The target is an amino acid transporter from Sphingomonas, or possibly one domain of it.

Target sequence: MADLPVAHRDALAMVAGVLRAAAEPWWIIAGTAVALHARVPVAVDDIDVLIGMEDIRLLDAIPGIRVRARDNHLRFRSRFYAASTAGGVAIEYMGGFELCHAGHWEPVAPRSRVLLDIGGGLSIPVPDRAELAAMLARFGRAKDLARIALLSG

Starting minibinder: SNLSPKQIEDEAKEVIVFLKDQIKRGQTTKETYKLLAKEYESAAQLKIVLEAALALLKEELANSGGKSGEEREMIKRQIKLAKELIKEAEAQ

Here is the predicted structure of the unmutated complex.
């Protein structure tokens, strides 16, 4: 079982609650997904959530949430983007998420989905290890590449 | 952590595209720097990437004889912005 800080686990439970009625698949990705797969202590990071376009409306249940496009960024854009904080943990929700690679924008849409148990009867969907590693390699930031090594151990 | 030569080149190519976008948006040097600084571990790391981007842009300009005047002007603006960003990183 992953050894997550309580605040991080509580934030994941909140995300799962917000997305309980989701009509489309959703995923936790990036650093948190790595921590869940690796099952080793990893520095607490933001929670990054990929959601389906039809489920953006579910975010309205989050007090004070503001959904907007986010496209002024070195390598990522989202047609719908929102950020919130739960217990000091930053959560980013992304609909229509794309990566800039060599001047071209490509969808980031996992094809795999693995449910990882985080305790308390709660399971969190993430891409499988191979797809998560490939995704991080495509992101290409130093921290992304370092995270790939944690998936191999 | 240190970037490999390949990582530096790949980052530089992404930054070049980003600088063009920032110019089209009318972003100032300080606004552009703020966005880039979030993506790198330090000002020193960002400077290394920016210097690589500047070198690639200068090569692109030197090889731009077949490009339109507007394309050549954009490359010149990207070069100017890269130089300003390097100065900003040095000031940190």
């Amino acid at each position: 079982m992953a050894d997550l800080p309580v605040a991080h686990r509580d934030a994941l439970a909140m995300v799962a609650g917000v997305l309980r009625a989701a009509a489309e698949p959703w995923w936790i990705i990036a650093g948190t997904a790595v921590a869940l797969h690796a099952r080793v202590p990893v520095a607490v990071d933001d929670i990054d959530v990929l959601i389906g376009m039809e489920d953006i409306r579910l975010l309205d249940a989050i007090p004070g949430i503001r959904v907007r496009a986010r496209d002024n960024h070195l390598r990522f854009r989202s047609r719908f983007y929102a950020a919130s904080t739960a217990g000091g943990v930053a959560i980013e929700y992304m609909g229509g998420f794309e990566l800039c690679h060599a001047g071209h924008w490509e969808p980031v849409a996992p094809r795999s989905r693995v449910l990882l148990d985080i305790g308390g009867g709660l399971s969190i969907p993430v891409p499988d290890r191979a797809e998560l590693a490939a995704m991080l390699a495509r992101f290409g930031r130093a921290k992304d590449l370092a995270r790939i090594a944690l998936l191999s151990g | 952590s240190n970037l490999s030569p390949k990582q530096i080149e790949d980052e530089a190519k992404e930054v070049i595209v980003f600088l063009k976008d920032q110019i089209k948006r009318g972003q100032t040097t300080k606004e552009t720097y703020k966005l880039l600084a979030k993506e790198y571990e330090s000002a020193a790391q960002l400077k290394i990437v920016l210097e690589a981007a500047l070198a690639l842009l200068k090569e692109e300009l030197a090889n731009s004889g077949g490009k339109s005047g507007e394309e050549r002007e954009m490359i010149k603006r990207q070069i100017k912005l890269a130089k300003e960003l390097i100065k900003e990183a040095e000031a940190q």

All structures and binding effects here are computed estimates, and none has been tested experimentally.

## Mutant 1: positions 17 and 36

Q: With V to A at position 17 and L to E at 36, does the binder hold the target more tightly or more loosely?

A: Far more loosely, by prediction, with no reliable bound structure. In the current lead, V17 on helix 1 rests against the target's G103, and L36 on helix 2 against its L74. Alanine shortens one greasy contact, while glutamate brings charge to the other. Either could be costly.

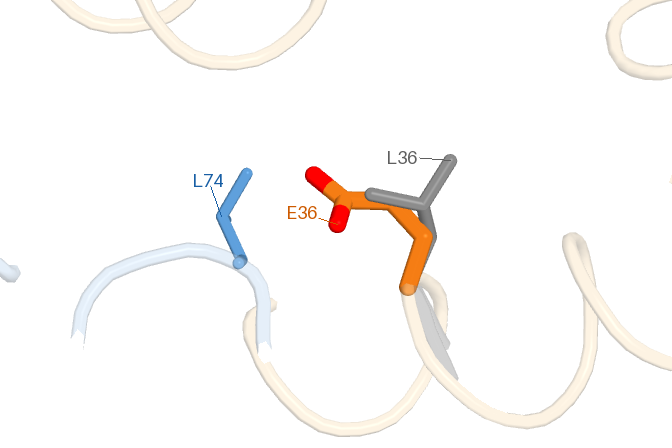
L to E at 36 beside target L74, overlaid on the earlier pose, with old side chains gray, new ones orange and target residues blue. Each close-up shows one of several predicted models, with close polar atoms joined by dashes; the description keeps to bonds found in a majority of the models.

## Mutant 2: positions 27 and 39

Q: Do Q to R at position 27 and E to Y at 39 leave binding unchanged?

A: No, predicted binding drops sharply, and the placement becomes uncertain. The binder's loop residue Q27 only grazes target N72. E39, on helix 2, hydrogen-bonds to target H73, leans on L74 and forms a salt bridge with R75. Tyrosine cannot supply that negative charge, making it the likelier culprit.

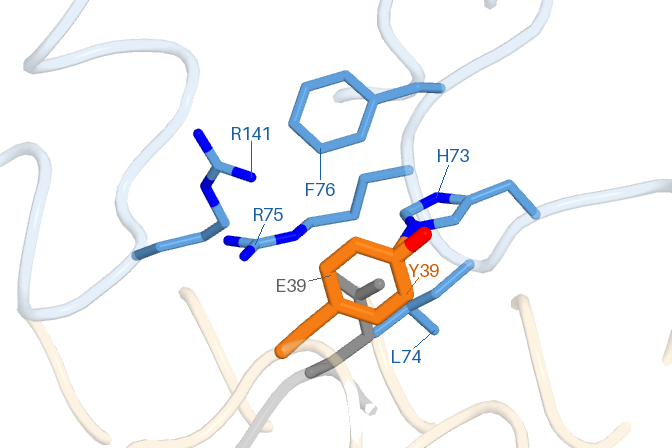
E to Y at 39, with target H73, L74, R75, F76 and R141.

## Mutant 3: positions 11 and 14

Q: Is the target held more firmly after E to Q at position 11 and E to Y at 14?

A: No, much less firmly in the model, which finds no dependable fit. On helix 1, E11 pairs with target R75, while E14 touches H101 and hydrogen-bonds to the backbone of A102. Losing the charge pair or crowding that backbone with a ring could explain it.

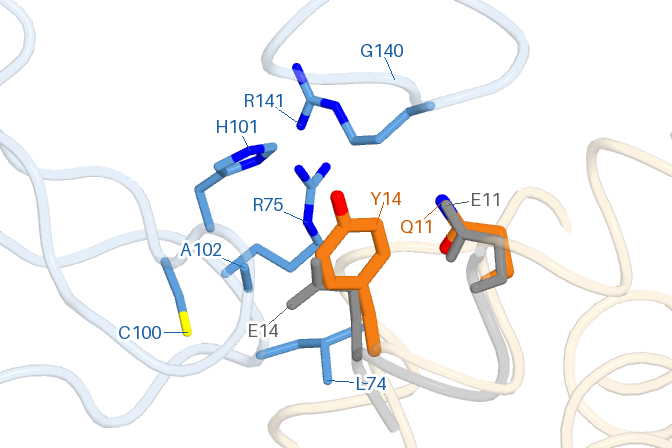
E to Q at 11 and E to Y at 14, near target R75, H101 and A102.

## Mutant 4: positions 18 and 39

Q: Would F to A at position 18 and E to M at 39 disrupt binding?

A: Yes, severe disruption is predicted, with no trustworthy pose. The binder's F18 ring, on helix 1, covers target H73 and L74, and alanine would leave a gap. Methionine is long enough to stand in for E39 but cannot form its salt bridge.

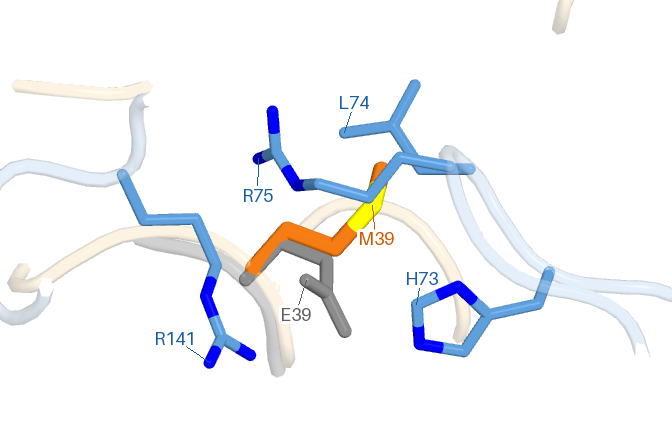
E to M at 39, overlaid on the earlier pose, with target H73, L74, R75 and R141.

## Mutant 5: positions 18 and 39 again

Q: Do F to Q at position 18 and E to P at 39 make a tighter or a looser binder?

A: A far looser one is expected, and its position is unresolved. Glutamine puts a polar group where F18 meets the target's greasy L74. Proline removes the charge facing target R75 and may also distort helix 2.

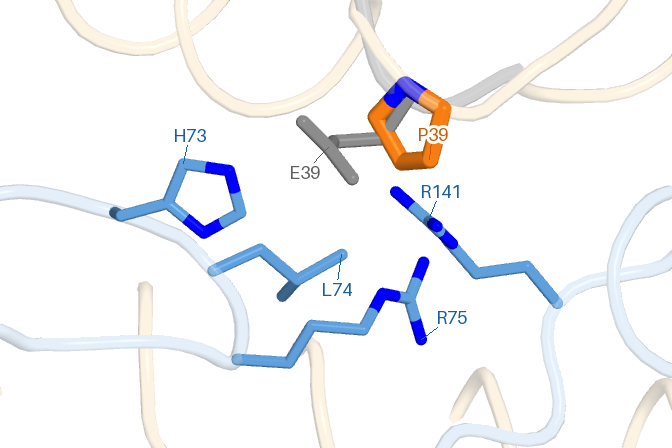
E to P at 39, overlaid on the earlier pose, with target H73, L74, R75 and R141.

## Mutant 6: positions 18 and 27

Q: Does binding stay the same with F to M at position 18 and Q to D at 27?

A: No, computed binding falls steeply, leaving no credible complex. Methionine is still hydrophobic, so target H73 and L74 may need the flat ring of F18. However, the new charge at 27, where glutamine brushed target N72, could also contribute.

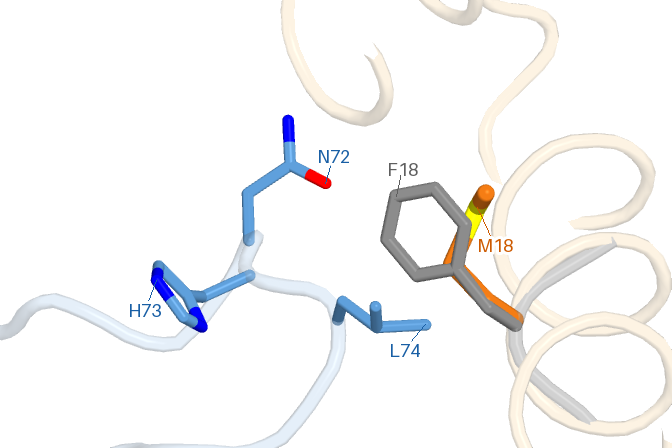
F to M at 18, overlaid on the earlier pose, with target N72, H73 and L74.

## Mutant 7: positions 35 and 39

Q: Do L to A at position 35 and E to F at 39 give a firmer grip than the current lead's?

A: No, the predicted grip is much weaker, and the binder has no clear resting place. L35, on helix 2, only skims target N72. Suspicion falls more on phenylalanine, which can make neither E39's hydrogen bond to target H73 nor its salt bridge to R75.

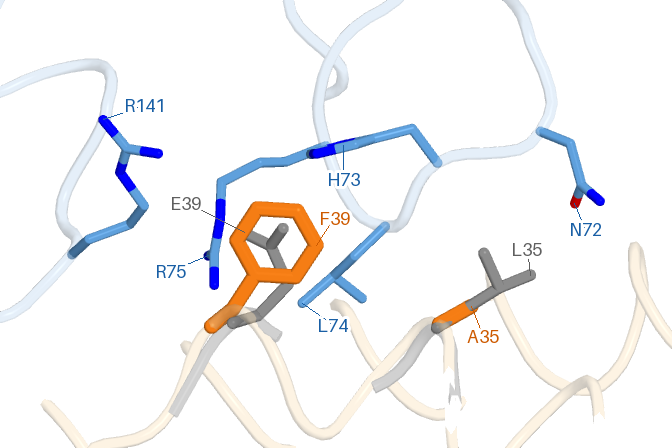
L to A at 35 and E to F at 39, overlaid on the earlier pose, near target N72, H73, L74 and R75.

## Mutant 8: positions 15 and 72

Q: Would V to I at position 15 and R to K at the binder's position 72 harm binding?

A: No, they enhance predicted binding, and this mutant becomes the current lead. On helix 1, I15 just grazes target L74, as valine did. Position 72, on helix 4, has no lasting target contact before or after. The contacts do not explain the gain.

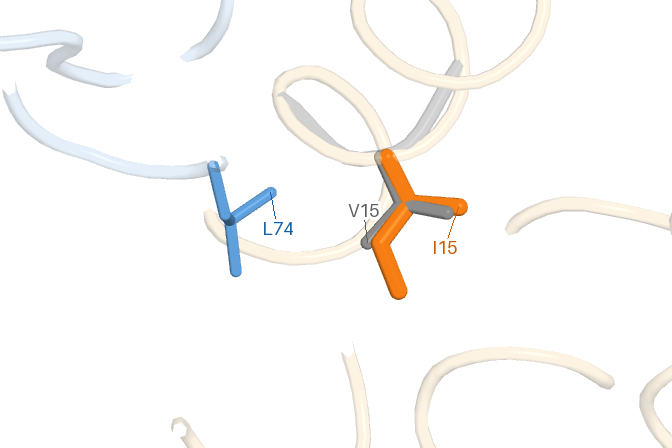
V to I at 15 beside target L74, with the old binder overlaid on the new pose.

## Mutant 9: positions 39 and 40

Q: Is binding tighter or looser with E to D at position 39 and Y to E at 40?

A: Much looser, the model says, with no convincing arrangement. Aspartate keeps the charge that faces target R75 but has less reach. The binder's loop residue Y40 lies against target L74, so glutamate there trades an aromatic contact for a charge beside a hydrophobic side chain.

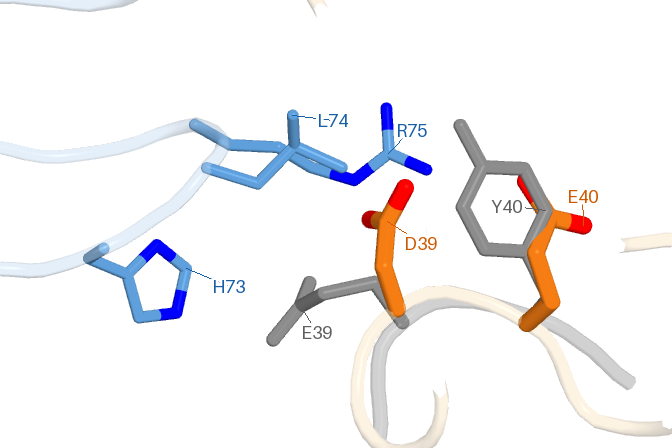
E to D at 39 and Y to E at 40, overlaid on the earlier pose, with target H73, L74 and R75.

## Mutant 10: positions 11 and 18

Q: Do E to D at position 11 and F to Y at 18 leave binding as it is?

A: No, predicted binding plunges and the pose is unreliable. Both replacements are conservative, but aspartate may fall short of target R75, and tyrosine's hydroxyl may not fit against target H73 and L74. This pair cannot tell us which matters more.

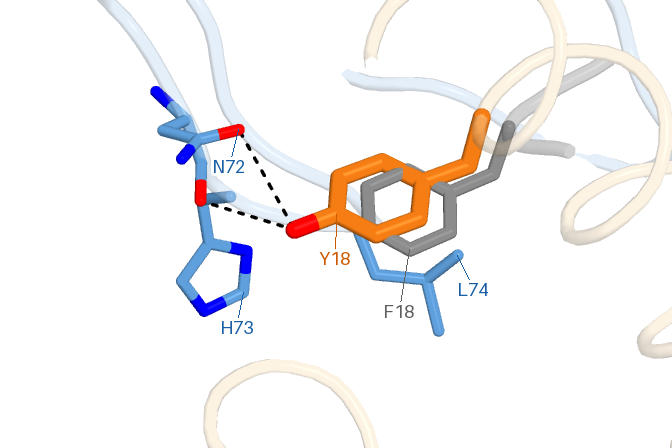
F to Y at 18, with target N72, H73 and L74.

## Mutant 11: positions 10 and 14

Q: Is the target bound more firmly with D to S at position 10 and E to N at 14?

A: Yes, far more firmly by prediction, and this becomes the current lead. On helix 1, S10 keeps aspartate's contact with target A102 and adds a hydrogen bond to its backbone. N14 gives up the salt bridge that E14 makes with target R75 in the previous lead, but extends its backbone hydrogen bonding from A102 to C100 and G103. The binder's V17 also gains contact with C100.

Asparagine's amide both donates and accepts hydrogen bonds, which plausibly suits exposed backbone, though the credit belongs to the pair.

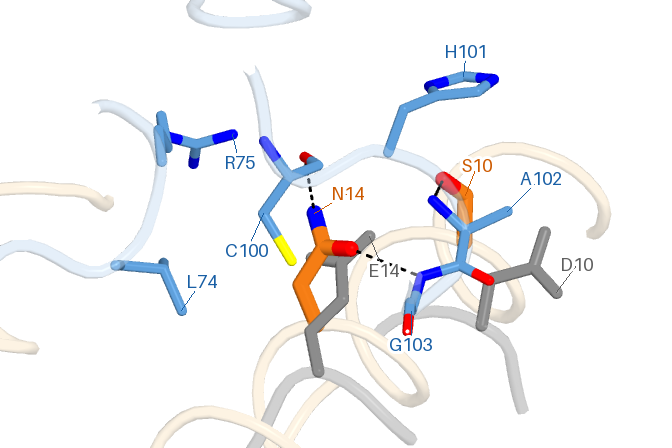
D to S at 10 and E to N at 14, near target R75, C100, H101, A102 and G103.

## Mutant 12: positions 7 and 25

Q: Would Q to K at position 7 and R to K at 25 disrupt binding?

A: No, modeled binding looks about the same, so the current lead stays. Both sit on helix 1. Q7 brushes target L145, whereas K7 hydrogen-bonds to the backbone of G140 but brings positive charge near R75, effects that may cancel. At 25, resting against target N72 gives way to hydrogen-bonding with it.

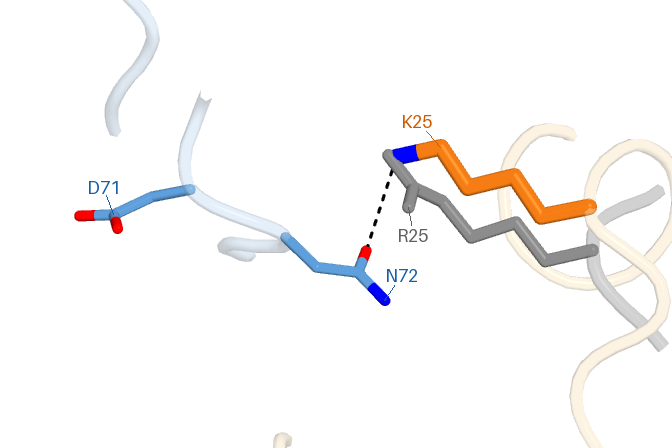
R to K at 25, with target D71 and N72.

## Mutant 13: positions 11 and 14 again

Q: Do E to R at position 11 and N to M at 14 tighten or loosen binding?

A: They are predicted to loosen it greatly, with no well-defined complex. Arginine would repel target R75, which E11 attracts. Methionine's side chain cannot reproduce N14's hydrogen bonds to the backbone of target C100, A102 and G103.

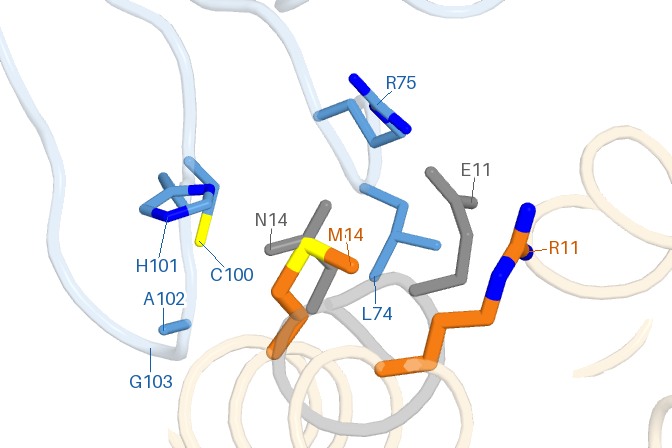
E to R at 11 and N to M at 14, near target R75, C100, A102 and G103.

## Mutant 14: positions 7 and 39

Q: Do Q to H at position 7 and E to D at 39 leave binding unchanged?

A: Yes, roughly unchanged in the model, and the current lead stays. H7 nestles against target G140 and hydrogen-bonds to its backbone. D39 loses glutamate's contacts with target H73 and L74 and its backbone hydrogen bond to R75, but keeps the salt bridge.

Charge may therefore matter most at 39. That points toward Y to E at 40 as the trouble in mutant 9, although H7 or the newer lead could be compensating here.

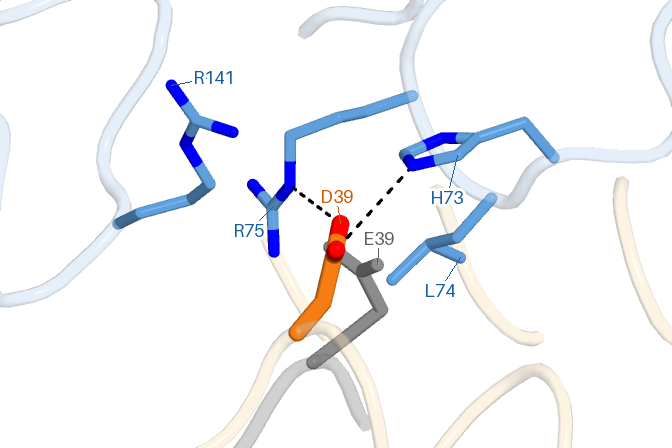
E to D at 39, with target H73, L74, R75 and R141.

## Mutant 15: positions 6 and 41

Q: Do K to E at position 6 and E to V at 41 hold the target more firmly than the current lead does?

A: Yes, more firmly by prediction, and both carry forward. Position 6, on helix 1, has no persistent target contact either way. In the binder's loop, V41 touches target A142 more lightly than glutamate did. Elsewhere, the binder's R25 gains a salt bridge with target D71, so the benefit may be indirect.

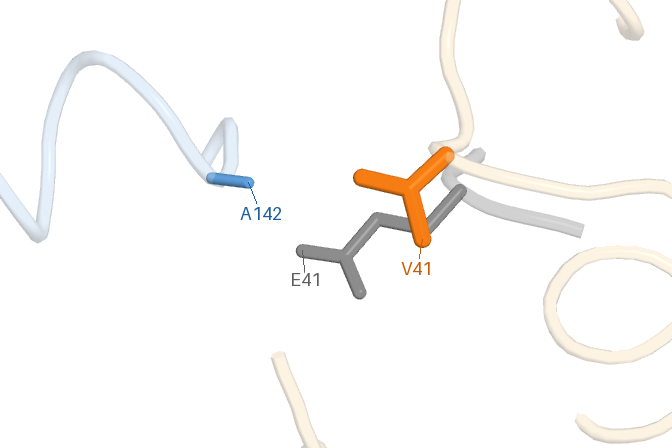
E to V at 41, with target A142.

## Mutant 16: positions 7 and 25 again

Q: Would Q to E at position 7 and R to L at 25 disrupt binding?

A: Yes, predicted binding is weaker, and the current lead stays. E7 loses glutamine's faint touch on target L145. L25 cannot pair with target D71 and only skims N72, while the binder's N14 loses contact with target H101. The missing salt bridge is a plausible cause, though it is not tested alone.

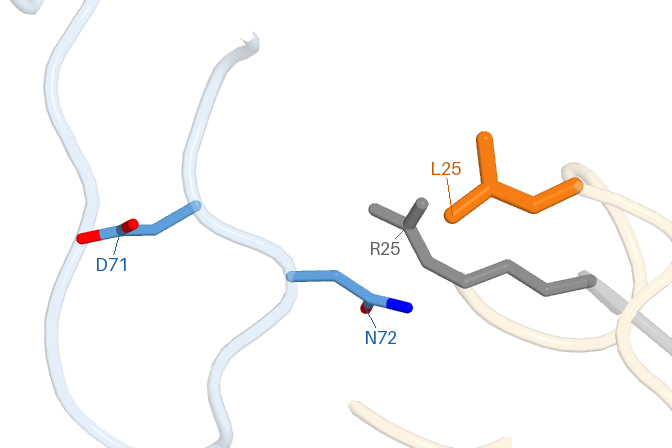
R to L at 25, with target D71 and N72.

## What this target wants

The best design is mutant 15, which combines the replacements from mutants 8, 11 and 15. It has a confidently modeled interface and is predicted to bind far better than the start.

Final sequence: SNLSPEQIESEAKNIIVFLKDQIKRGQTTKETYKLLAKEYVSAAQLKIVLEAALALLKEELANSGGKSGEEKEMIKRQIKLAKELIKEAEAQ

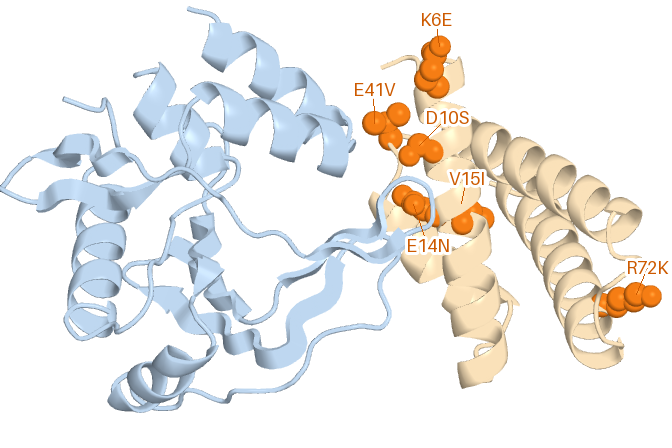
The final complex, with the target pale blue, the binder pale orange and side chains that differ from the start as orange spheres.

The predictions favor a hydrophobic cover for target L74, built from the binder's F18, L36 and Y40, with acidic residues at 11 and 39 facing target R75. Glutamate is the safest choice at both, though aspartate can be tolerated at 39. Along target C100 to G103, they favor the small polar pair S10 and N14 for backbone hydrogen bonds, with V17 alongside. At target D71 and N72, they favor a positive residue at 25, with Q22 hydrogen-bonding to N72. Position 7 appears more forgiving.

Since every replacement comes paired with another, the cautions are inferences. The predictions argue against removing the negative charge at 11 or 39, replacing F18 even with a close relative, putting charge at 36 or 40, and placing a large nonpolar or aromatic side chain at 14.